# A helical minibinder against a DUF6916 domain-containing protein

The starting design is a 94-residue minibinder that meets its target, a DUF6916 domain-containing protein from Alphaproteobacteria, mainly through helix 1, helix 4 and the loop that follows. All structures and effects on binding here are computed predictions, not measurements.

Target sequence: MNERLLQIEDFKPHVGEIVRFKGTRFAFPLDRIISDRRRLPKGAKRRPFILIFRGAKEREHLPDGIYECEIEGGPTHQIYVNPIHTPEPEWQEYQAVFT

Starting design: SRVAVRIILDFVVRQFPDVVSDDEVDRALDADDDAVRALIRRVRRKARRSRSSRYRYRYRRLRSYVKGVAKQPNGAPSDPDDEALARAILRLLR

The two are predicted to dock like this:
């Protein structure tokens, strides 16, 4: 086994830090992490969590896809990220859902 | 096992607690896939018929969340039947 499942603990220390989406012009702070505190379903290998990134609203947005995400001062991870509906007009938020 | 589907339905209860309860989720998962789809259709009807901008917002958040779960789950291997139902839920949410 040469891959390890990423855990919420891998990201908690980096809340507020800029994450660069390599190969793109986009870089956003990791704004917050959402986690469900409910009992894990049978067969779950990880407690689910959601990373929320927040950037300024621009004409273009980061399209959904798998990106090499570089945390400033930290590791690089390959993560699927997609934009989410963001009601505030000045922001665009993105999610990474880990199940 | 239906880990992805359970995660989706837990999110549904959080976003629409007055439409779908935890007990209904447990019963649907114990019953069959059609029971799960029926819960999703109920949420869809509520969101489409509601004059509340909060329900419309929550529905769009639900669609985005399910896309993140169903299309490209980060890291965890999954049961093909679980994946198939999660994708069917995404299709139902239009």
């Amino acid at each position: 086994m040469n891959e390890r499942l990423l855990q919420i603990e891998d990201f908690k220390p980096h809340v507020g830090e800029i994450v660069r989406f390599k190969g793109t012009r986009f870089a956003f702070p990791l704004d917050r992490i959402i986690s469900d505190r409910r009992r894990l379903p049978k067969g779950a290998k990880r407690r689910p969590f959601i990373l929320i990134f927040r950037g300024a609203k621009e004409r273009e947005h980061l399209p959904d896809g798998i990106y090499e995400c570089e945390i400033e001062g930290g590791p690089t991870h390959q993560i699927y990220v997609n934009p989410i509906h963001t009601p505030e007009p000045e922001w665009q938020e993105y999610q990474a859902v880990f199940t | 096992s239906r880990v992805a589907v359970r995660i989706i339905l837990d999110f549904v209860v959080r976003q629409f607690p007055d439409v779908v309860s935890d007990d209904e989720v447990d019963r649907a998962l114990d019953a069959d896939d059609d029971a799960v789809r029926a819960l999703i259709r109920r949420v869809r009807r509520k969101a489409r018929r509601s004059r509340s901008s909060r329900y419309r917002y929550r529905y769009r958040r639900l669609r985005s969340y399910v896309k993140g779960v169903a299309k490209q789950p980060n890291g965890a291997p999954s049961d093909p039947d679980d994946e198939a139902l999660a994708r069917a839920i995404l299709r139902l949410l239009r």

Helix 1 lies along a target loop carrying Pro41, Gly43 and Ala44, while helix 2 forms a salt bridge to target Arg38. Helix 4 runs from target His85 across the strand residues Ile50 and Val97. Beyond it, binder Asn74 hydrogen-bonds to the backbone of target Tyr80 and Val97.

Each trial makes one or more replacements in the current lead, the best binder design so far.

## Helix 1 and the surrounding contacts

Trial 1 makes P77N in the binder's loop, where proline grazes target Lys45. If tested, the variant is expected to come out level with the current lead. Asparagine packs against target Ala44 and hydrogen-bonds to the Lys45 backbone, but an exposed bond may do little more than replace one to water. Proline stays.

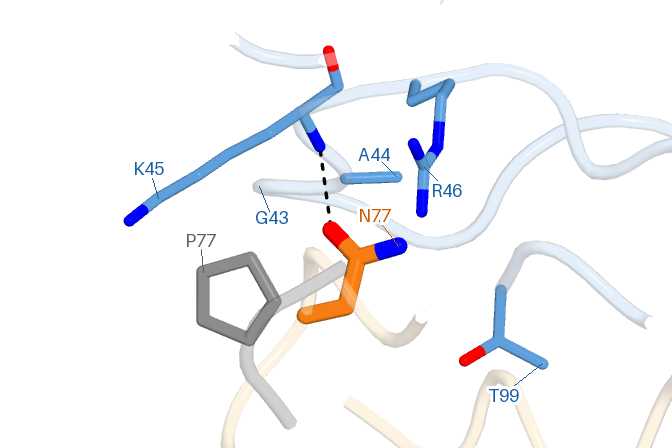
P77N near target Ala44 and Lys45, with the old binder laid onto the new pose; the old side chain is gray, the new one orange and target residues blue. Here and below, any dashes link polar atoms that lie close in one sampled model; some don't hold up in repeat predictions, and the text doesn't count them.

Trial 2 combines R14F and Y65H. Binder Arg14 pairs with target Asp36 but lies near the like-charged Arg38, and binder Tyr65 rests on target Ile50 and Val97. The variant is predicted to rank far below the current lead and is dropped. It finds no reliable docking position. Smaller, more polar histidine may cover that hydrophobic patch poorly, though neither replacement is isolated.

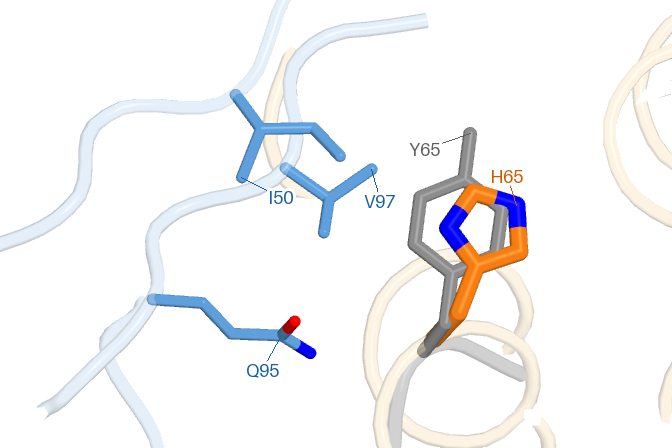
Y65H near target Ile50, Gln95 and Val97, with the variant laid onto the earlier design's pose.

Trial 3 makes V3Q, R61L and P73E. Binder Val3 sits against target Gly43 and Ala44, binder Arg61 brushes target Ile84 and His85, and Pro73 has no steady partner. The predicted effect on binding is a reduction, so none is kept. Gln3 only skims the target, Leu61 makes no lasting contact, and Glu73 reaches target Ile66. Looser packing at position 3 or a charge beside isoleucine could be responsible.

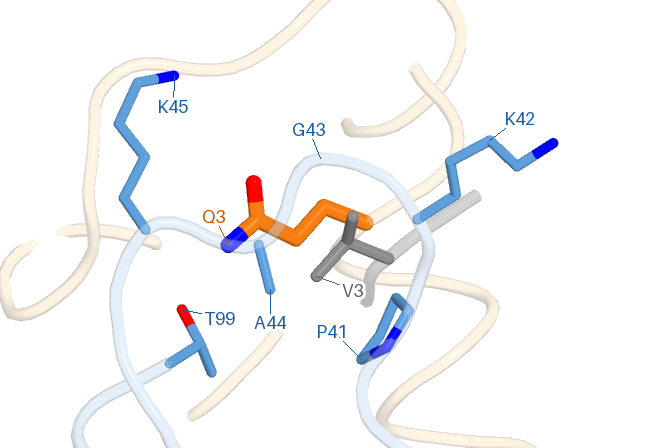
V3Q beside the target loop from Pro41 to Lys45.

Trial 4 joins V3A, R6Q and S64G. Besides the Val3 contacts, these affect binder Arg6, on target Pro41, and binder Ser64, which touches target Ile84 and bonds through its backbone to Gln95. Once they are made, the modelled interaction is preserved, and the lead stands. Ala3 scarcely reaches the target, Gln6 retains target Pro41, and the Gly64 backbone bonds to target Asn82 and Gln95. Gains and losses may cancel.

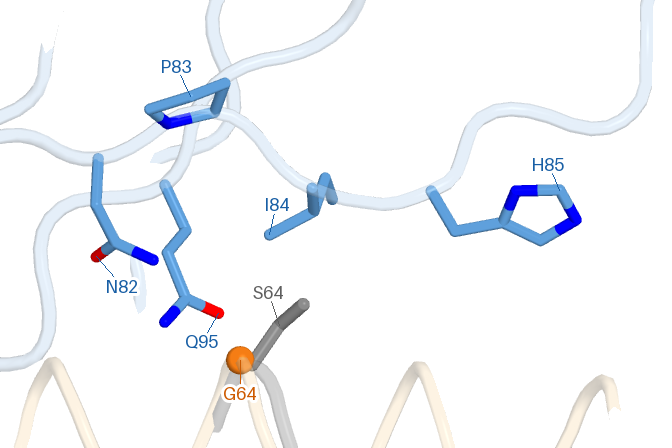
S64G near target Asn82, Ile84 and Gln95.

Trial 5 pairs R14Y with R60F, removing the salt bridge to target Asp36 and an arginine that lies on target His85. Against the current lead, predicted binding is a tie, and neither is adopted. Tyr14 has no steady contact, Phe60 still covers target His85, and binder Ser64 leaves target Ile84. The salt bridge appears dispensable, perhaps because repulsion from target Arg38 offsets it.

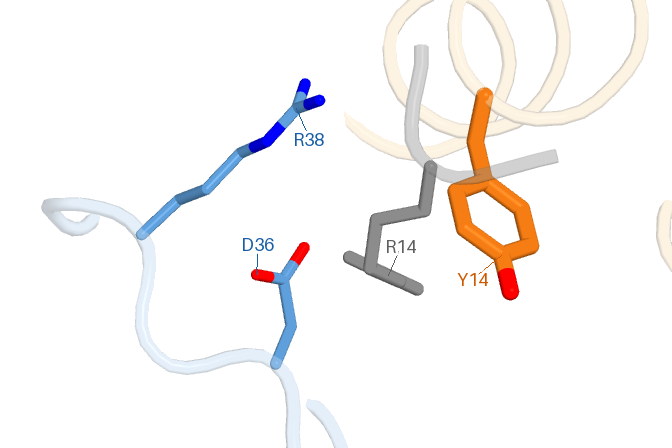
R14Y near target Asp36 and Arg38.

Trial 6 makes R6Q alone, at the arginine packed on target Pro41. With glutamine in the binder, predicted affinity rises, and this becomes the current lead. Gln6 keeps the packing and adds a hydrogen bond to the backbone of target Lys42. A neutral amide plausibly suits this arginine- and lysine-rich loop better than another positive charge. The other replacements in trial 4 may have masked the benefit.

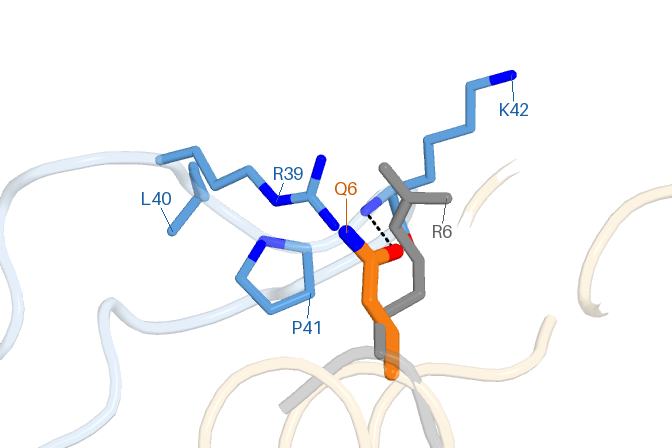
R6Q beside target Arg39, Pro41 and Lys42.

## Helix 4 and its neighbors

Trial 7 combines V13A, Y57W and A76G. Binder Val13 has no steady target contact, Tyr57 lies on target His85 and Pro87, and Ala76 touches target Leu5 and Lys45. If tested, the variant is expected to come out ahead of the current lead, so all three carry forward.

Ala13 remains off the interface, Trp57 packs on target His85, and Gly76 makes a backbone-to-backbone hydrogen bond with target Thr99. Binder Lys67 trades a salt bridge with target Asp64 for packing on Tyr80, and binder Gln6 loses its hydrogen bond. Glycine may let the loop settle closer, but the credit cannot be divided.

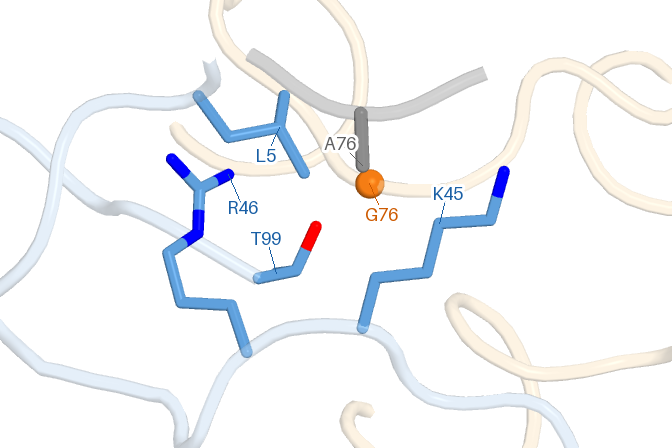
A76G among target Leu5, Lys45, Arg46 and Thr99.

Trial 8 makes R61F and Q72D. Binder Arg61 has no steady partner here, while Gln72 now packs on target Tyr80 and bonds to the backbone of Tyr80 and Val97, as Asn74 did at the start. The variant is predicted to rank far below the current lead and is discarded. Phe61 grazes target Gln95, Asp72 loses the backbone bonds, and binder Gly76 releases target Thr99. Aspartate is shorter than glutamine and lacks a side-chain hydrogen-bond donor, which may explain the loss.

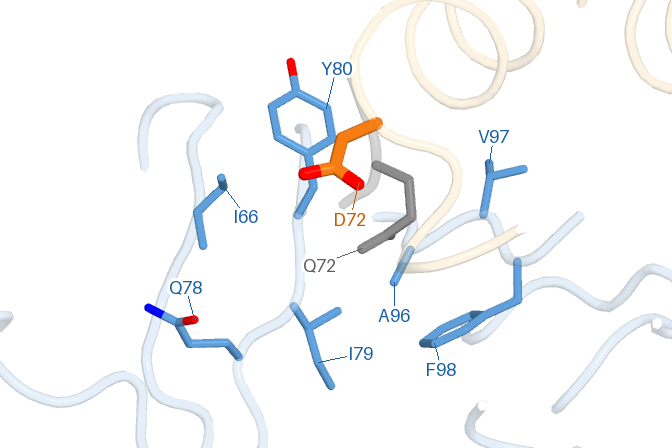
Q72D near target Ile79, Tyr80, Val97 and Phe98.

Trial 9 pairs Q6G with K71Y, at residues resting on target Pro41 and Tyr80, respectively. The predicted effect on binding is a large reduction, and both are rejected. Neither new residue holds a steady contact, and binder Gln72 loses its bond to the target Tyr80 backbone. Glycine removes packing and may loosen helix 1, although tyrosine could also contribute.

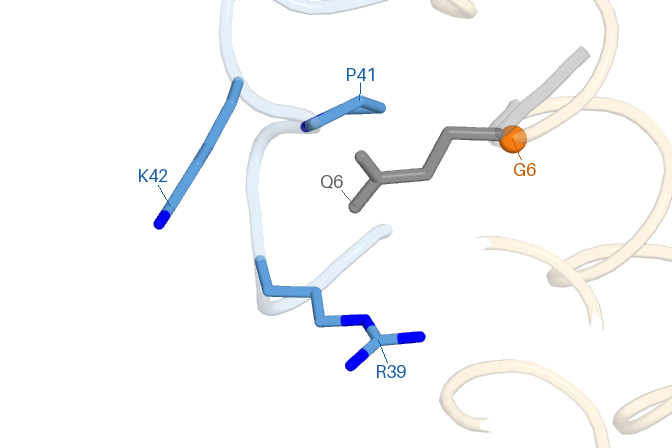
Q6G beside target Arg39, Pro41 and Lys42.

Trial 10 makes R60L and A70V. Binder Arg60 packs on and hydrogen-bonds to target His85, while Ala70 has no steady target contact. Once both are made, the modelled interaction is strengthened, giving a new current lead. Leu60 keeps the packing, and binder Trp57 now supplies a hydrogen bond to target His85. Val70 stays off the interface, yet binder Gln72 gains packing on target Ile79 and Phe98. The pair may seat helix 4 and its loop more closely.

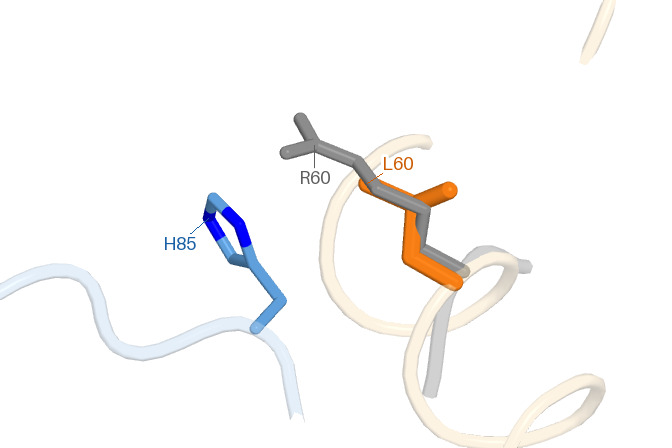
R60L against target His85.

Trial 11 combines D26A and R61H. Binder Asp26 forms a salt bridge with target Arg39, and binder Arg61 now hydrogen-bonds to target Gln95. Against the current lead, predicted binding is even, so neither is retained. Ala26 gives up the contact, while His61 bonds to the backbone of target His85. The original polar contacts seem replaceable, unless the two effects offset each other.

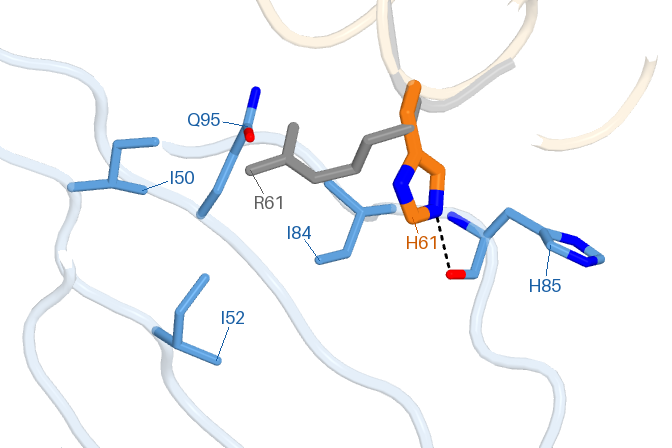
R61H near target Ile84, His85 and Gln95.

## The loop after helix 4 and the flanking helices

Trial 12 makes V3I, R14F and Q72F. Binder Val3 touches target Gly43 and Ala44, and Arg14 lies against target Arg38. Binder Gln72 packs on target Ile79, Tyr80 and Phe98 while bonding to the Tyr80 and Val97 backbone. With these replacements, predicted affinity falls sharply, and the lead stands. Ile3 keeps only target Gly43, Phe14 brushes Arg38, and Phe72 touches Tyr80 without hydrogen bonds. Losing those bonds is a plausible cause.

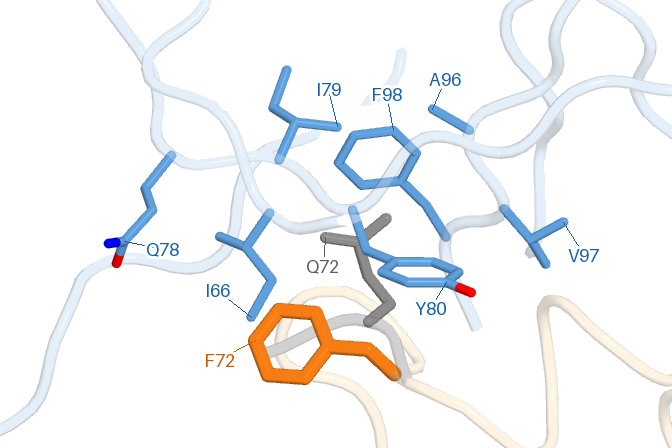
Q72F among target Ile79, Tyr80, Val97 and Phe98.

Trial 13 joins Q6N, D22H and N74A. Binder Gln6 rests on target Pro41, and Asp22 pairs with target Arg38. Binder Asn74 bonds to target Arg46 and the backbone of Arg4 and Leu6, packing on Leu5, Leu6 and Phe98. If tested, the variant is expected to come out behind the current lead, so it is set aside. Asn6 keeps its packing, but His22 loses the salt bridge, and Ala74 retains only its backbone bond to target Arg46 and packing on Phe98. Either loss could matter.

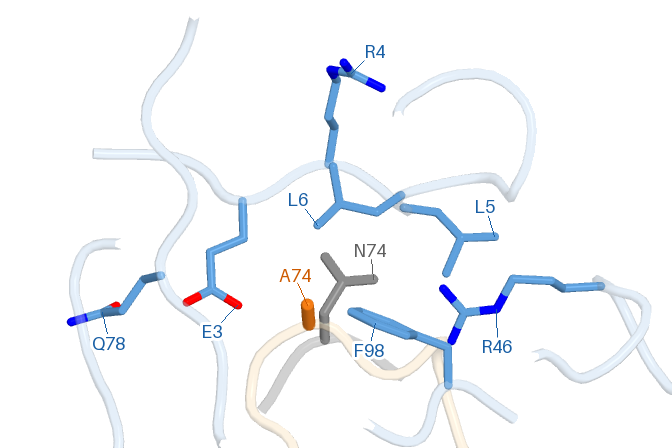
N74A among target Arg4, Leu5, Leu6, Arg46 and Phe98.

Trial 14 makes Q72L alone, at the glutamine bonded to the backbone of target Tyr80 and Val97. The variant is predicted to rank below the current lead and is not kept. Leu72 has no steady contact, and binder Asn74 shifts toward target Ile79 and Tyr80, leaving Arg4 and Leu5. Leucine has similar bulk, so the site probably depends on the amide despite its hydrophobic surroundings.

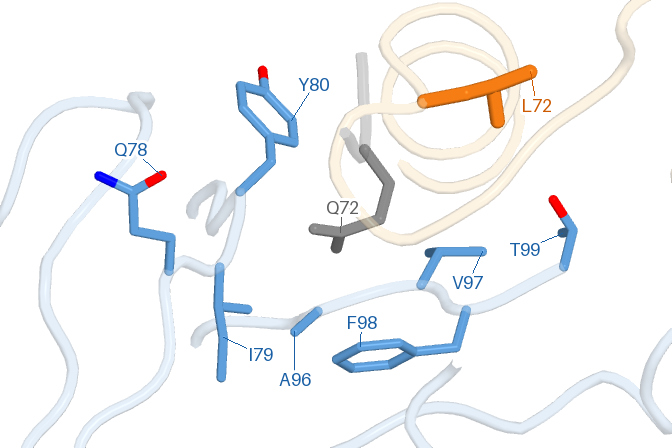
Q72L near target Ile79, Tyr80, Val97 and Phe98.

Trial 15 pairs R14T with K71F, at residues packed on target Arg38 and Tyr80, respectively. The predicted effect on binding is neutral, and the lead is unchanged. Thr14 hydrogen-bonds to target Arg38, Phe71 keeps the Tyr80 contact, and binder Lys67 swings to target Asp64. Position 71 appears not to need a charge, and this tolerance of a ring points tentatively to Q6G as the problem in trial 9.

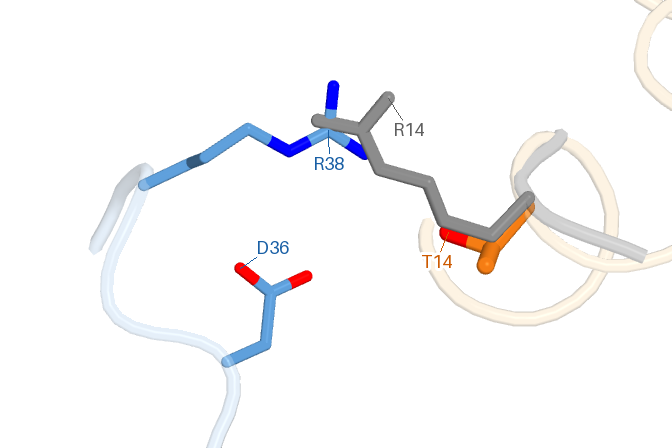
R14T near target Asp36 and Arg38.

Trial 16 combines I7M, R14I and K71M. Binder Ile7 packs on target Pro41, Pro48 and Thr99, while Arg14 and Lys71 still touch target Arg38 and Tyr80. Once these are made, the modelled interaction holds steady, and none carries forward. Met7 and Met71 reproduce the old packing, and Ile14 skims target Asp36 and Arg38. Comparable nonpolar surface seems sufficient at positions 7 and 71.

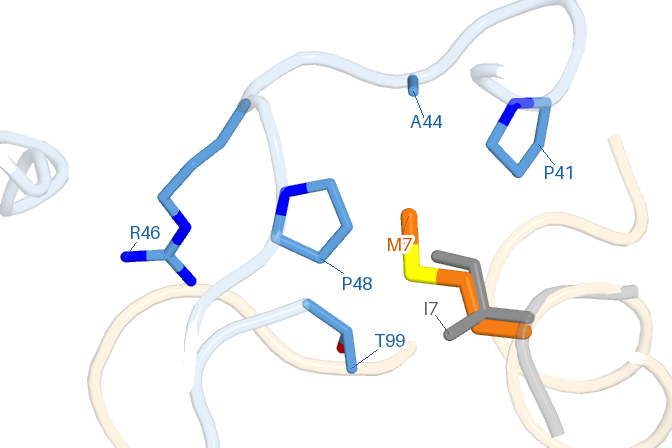
I7M among target Pro41, Pro48 and Thr99.

Trial 17 makes Q72R and P73N, altering the backbone-bonded glutamine and a proline that now lies on target Ile66 and Tyr80. In predicted binding, the current lead has a large advantage and stays. Arg72 finds no steady partner, Asn73 keeps only target Ile66, and binder Asn74 takes over the bonds to target Tyr80 and Val97. Arginine's side chain donates hydrogen bonds but cannot accept them, which may be a poor match, and removing proline may also loosen the loop.

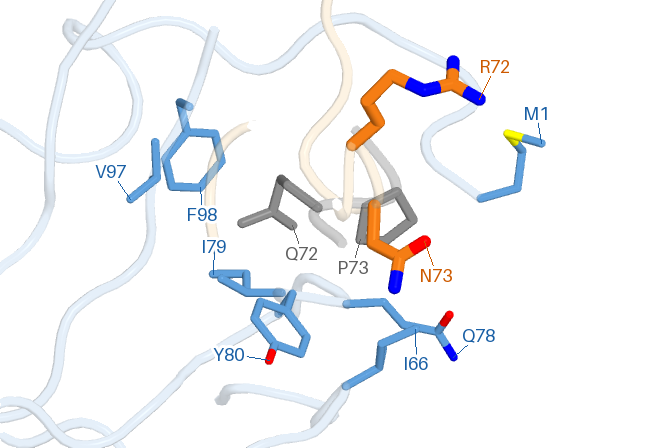
Q72R and P73N near target Ile66, Tyr80 and Val97.

Trial 18 makes Q72F by itself, again replacing the amide bonded to target Tyr80 and Val97. With phenylalanine in the binder, predicted affinity drops steeply, and the replacement is rejected. Phe72 packs on target Arg46 and Phe98 without the backbone bonds, and binder Asn74 loses target Arg4, Leu5 and Leu6. This replacement could alone account for trial 12, and suggests that Gln72 also positions the rest of the loop.

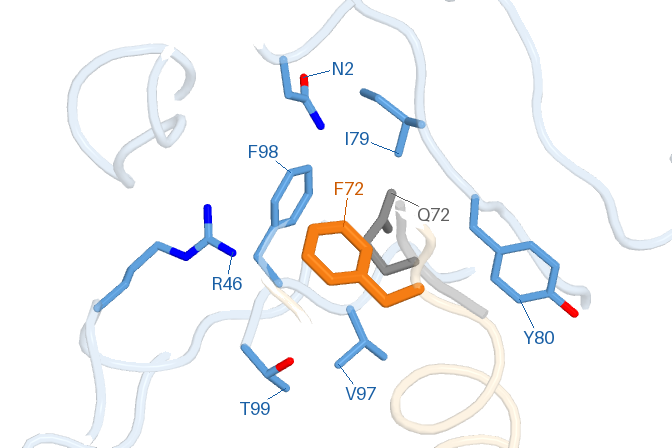
Q72F near target Arg46, Tyr80, Val97 and Phe98.

## The whole interface

The best design is the lead from trial 10, carrying R6Q, V13A, Y57W, R60L, A70V and A76G. It has a confidently modelled interface and is predicted to bind far better than the start.

Final design: SRVAVQIILDFVARQFPDVVSDDEVDRALDADDDAVRALIRRVRRKARRSRSSRYRWRYLRLRSYVKGVVKQPNGGPSDPDDEALARAILRLLR

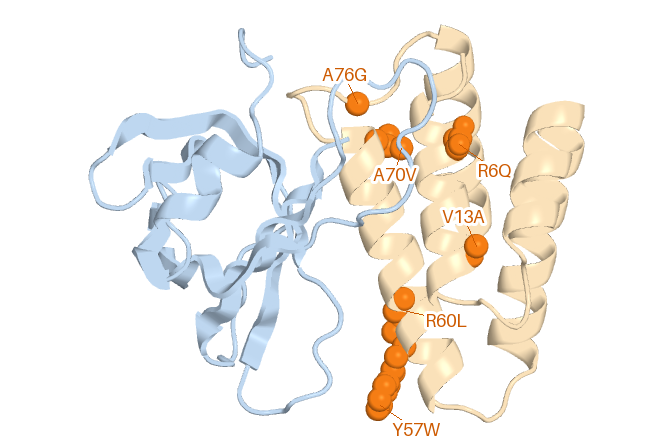
The final complex, with the target pale blue, the binder pale orange and side chains that differ from the start as orange spheres.

The predictions favor, above all, glutamine at binder position 72, where its amide bonds to the backbone of target Tyr80 and Val97. Every variant with aspartate, leucine, arginine or phenylalanine there is predicted to bind worse. Binder Asn74, reaching the target's N-terminal segment, and Tyr65, covering target Ile50 and Val97, also look worth keeping, though neither is replaced alone.

On helix 1, the predictions favor neutral glutamine over arginine beside target Pro41, with nonpolar side chains at positions 3 and 7. Binder Trp57 and Leu60 against target His85, and a flexible Gly76 near target Thr99, belong to favored combinations. Positions 14 and 71 accept varied side chains, and extra peripheral hydrogen bonds offer no dependable predicted gain. The changes to avoid are those that strip the packing from target Pro41 or trade the loop's backbone-binding amides for hydrophobic or charged groups.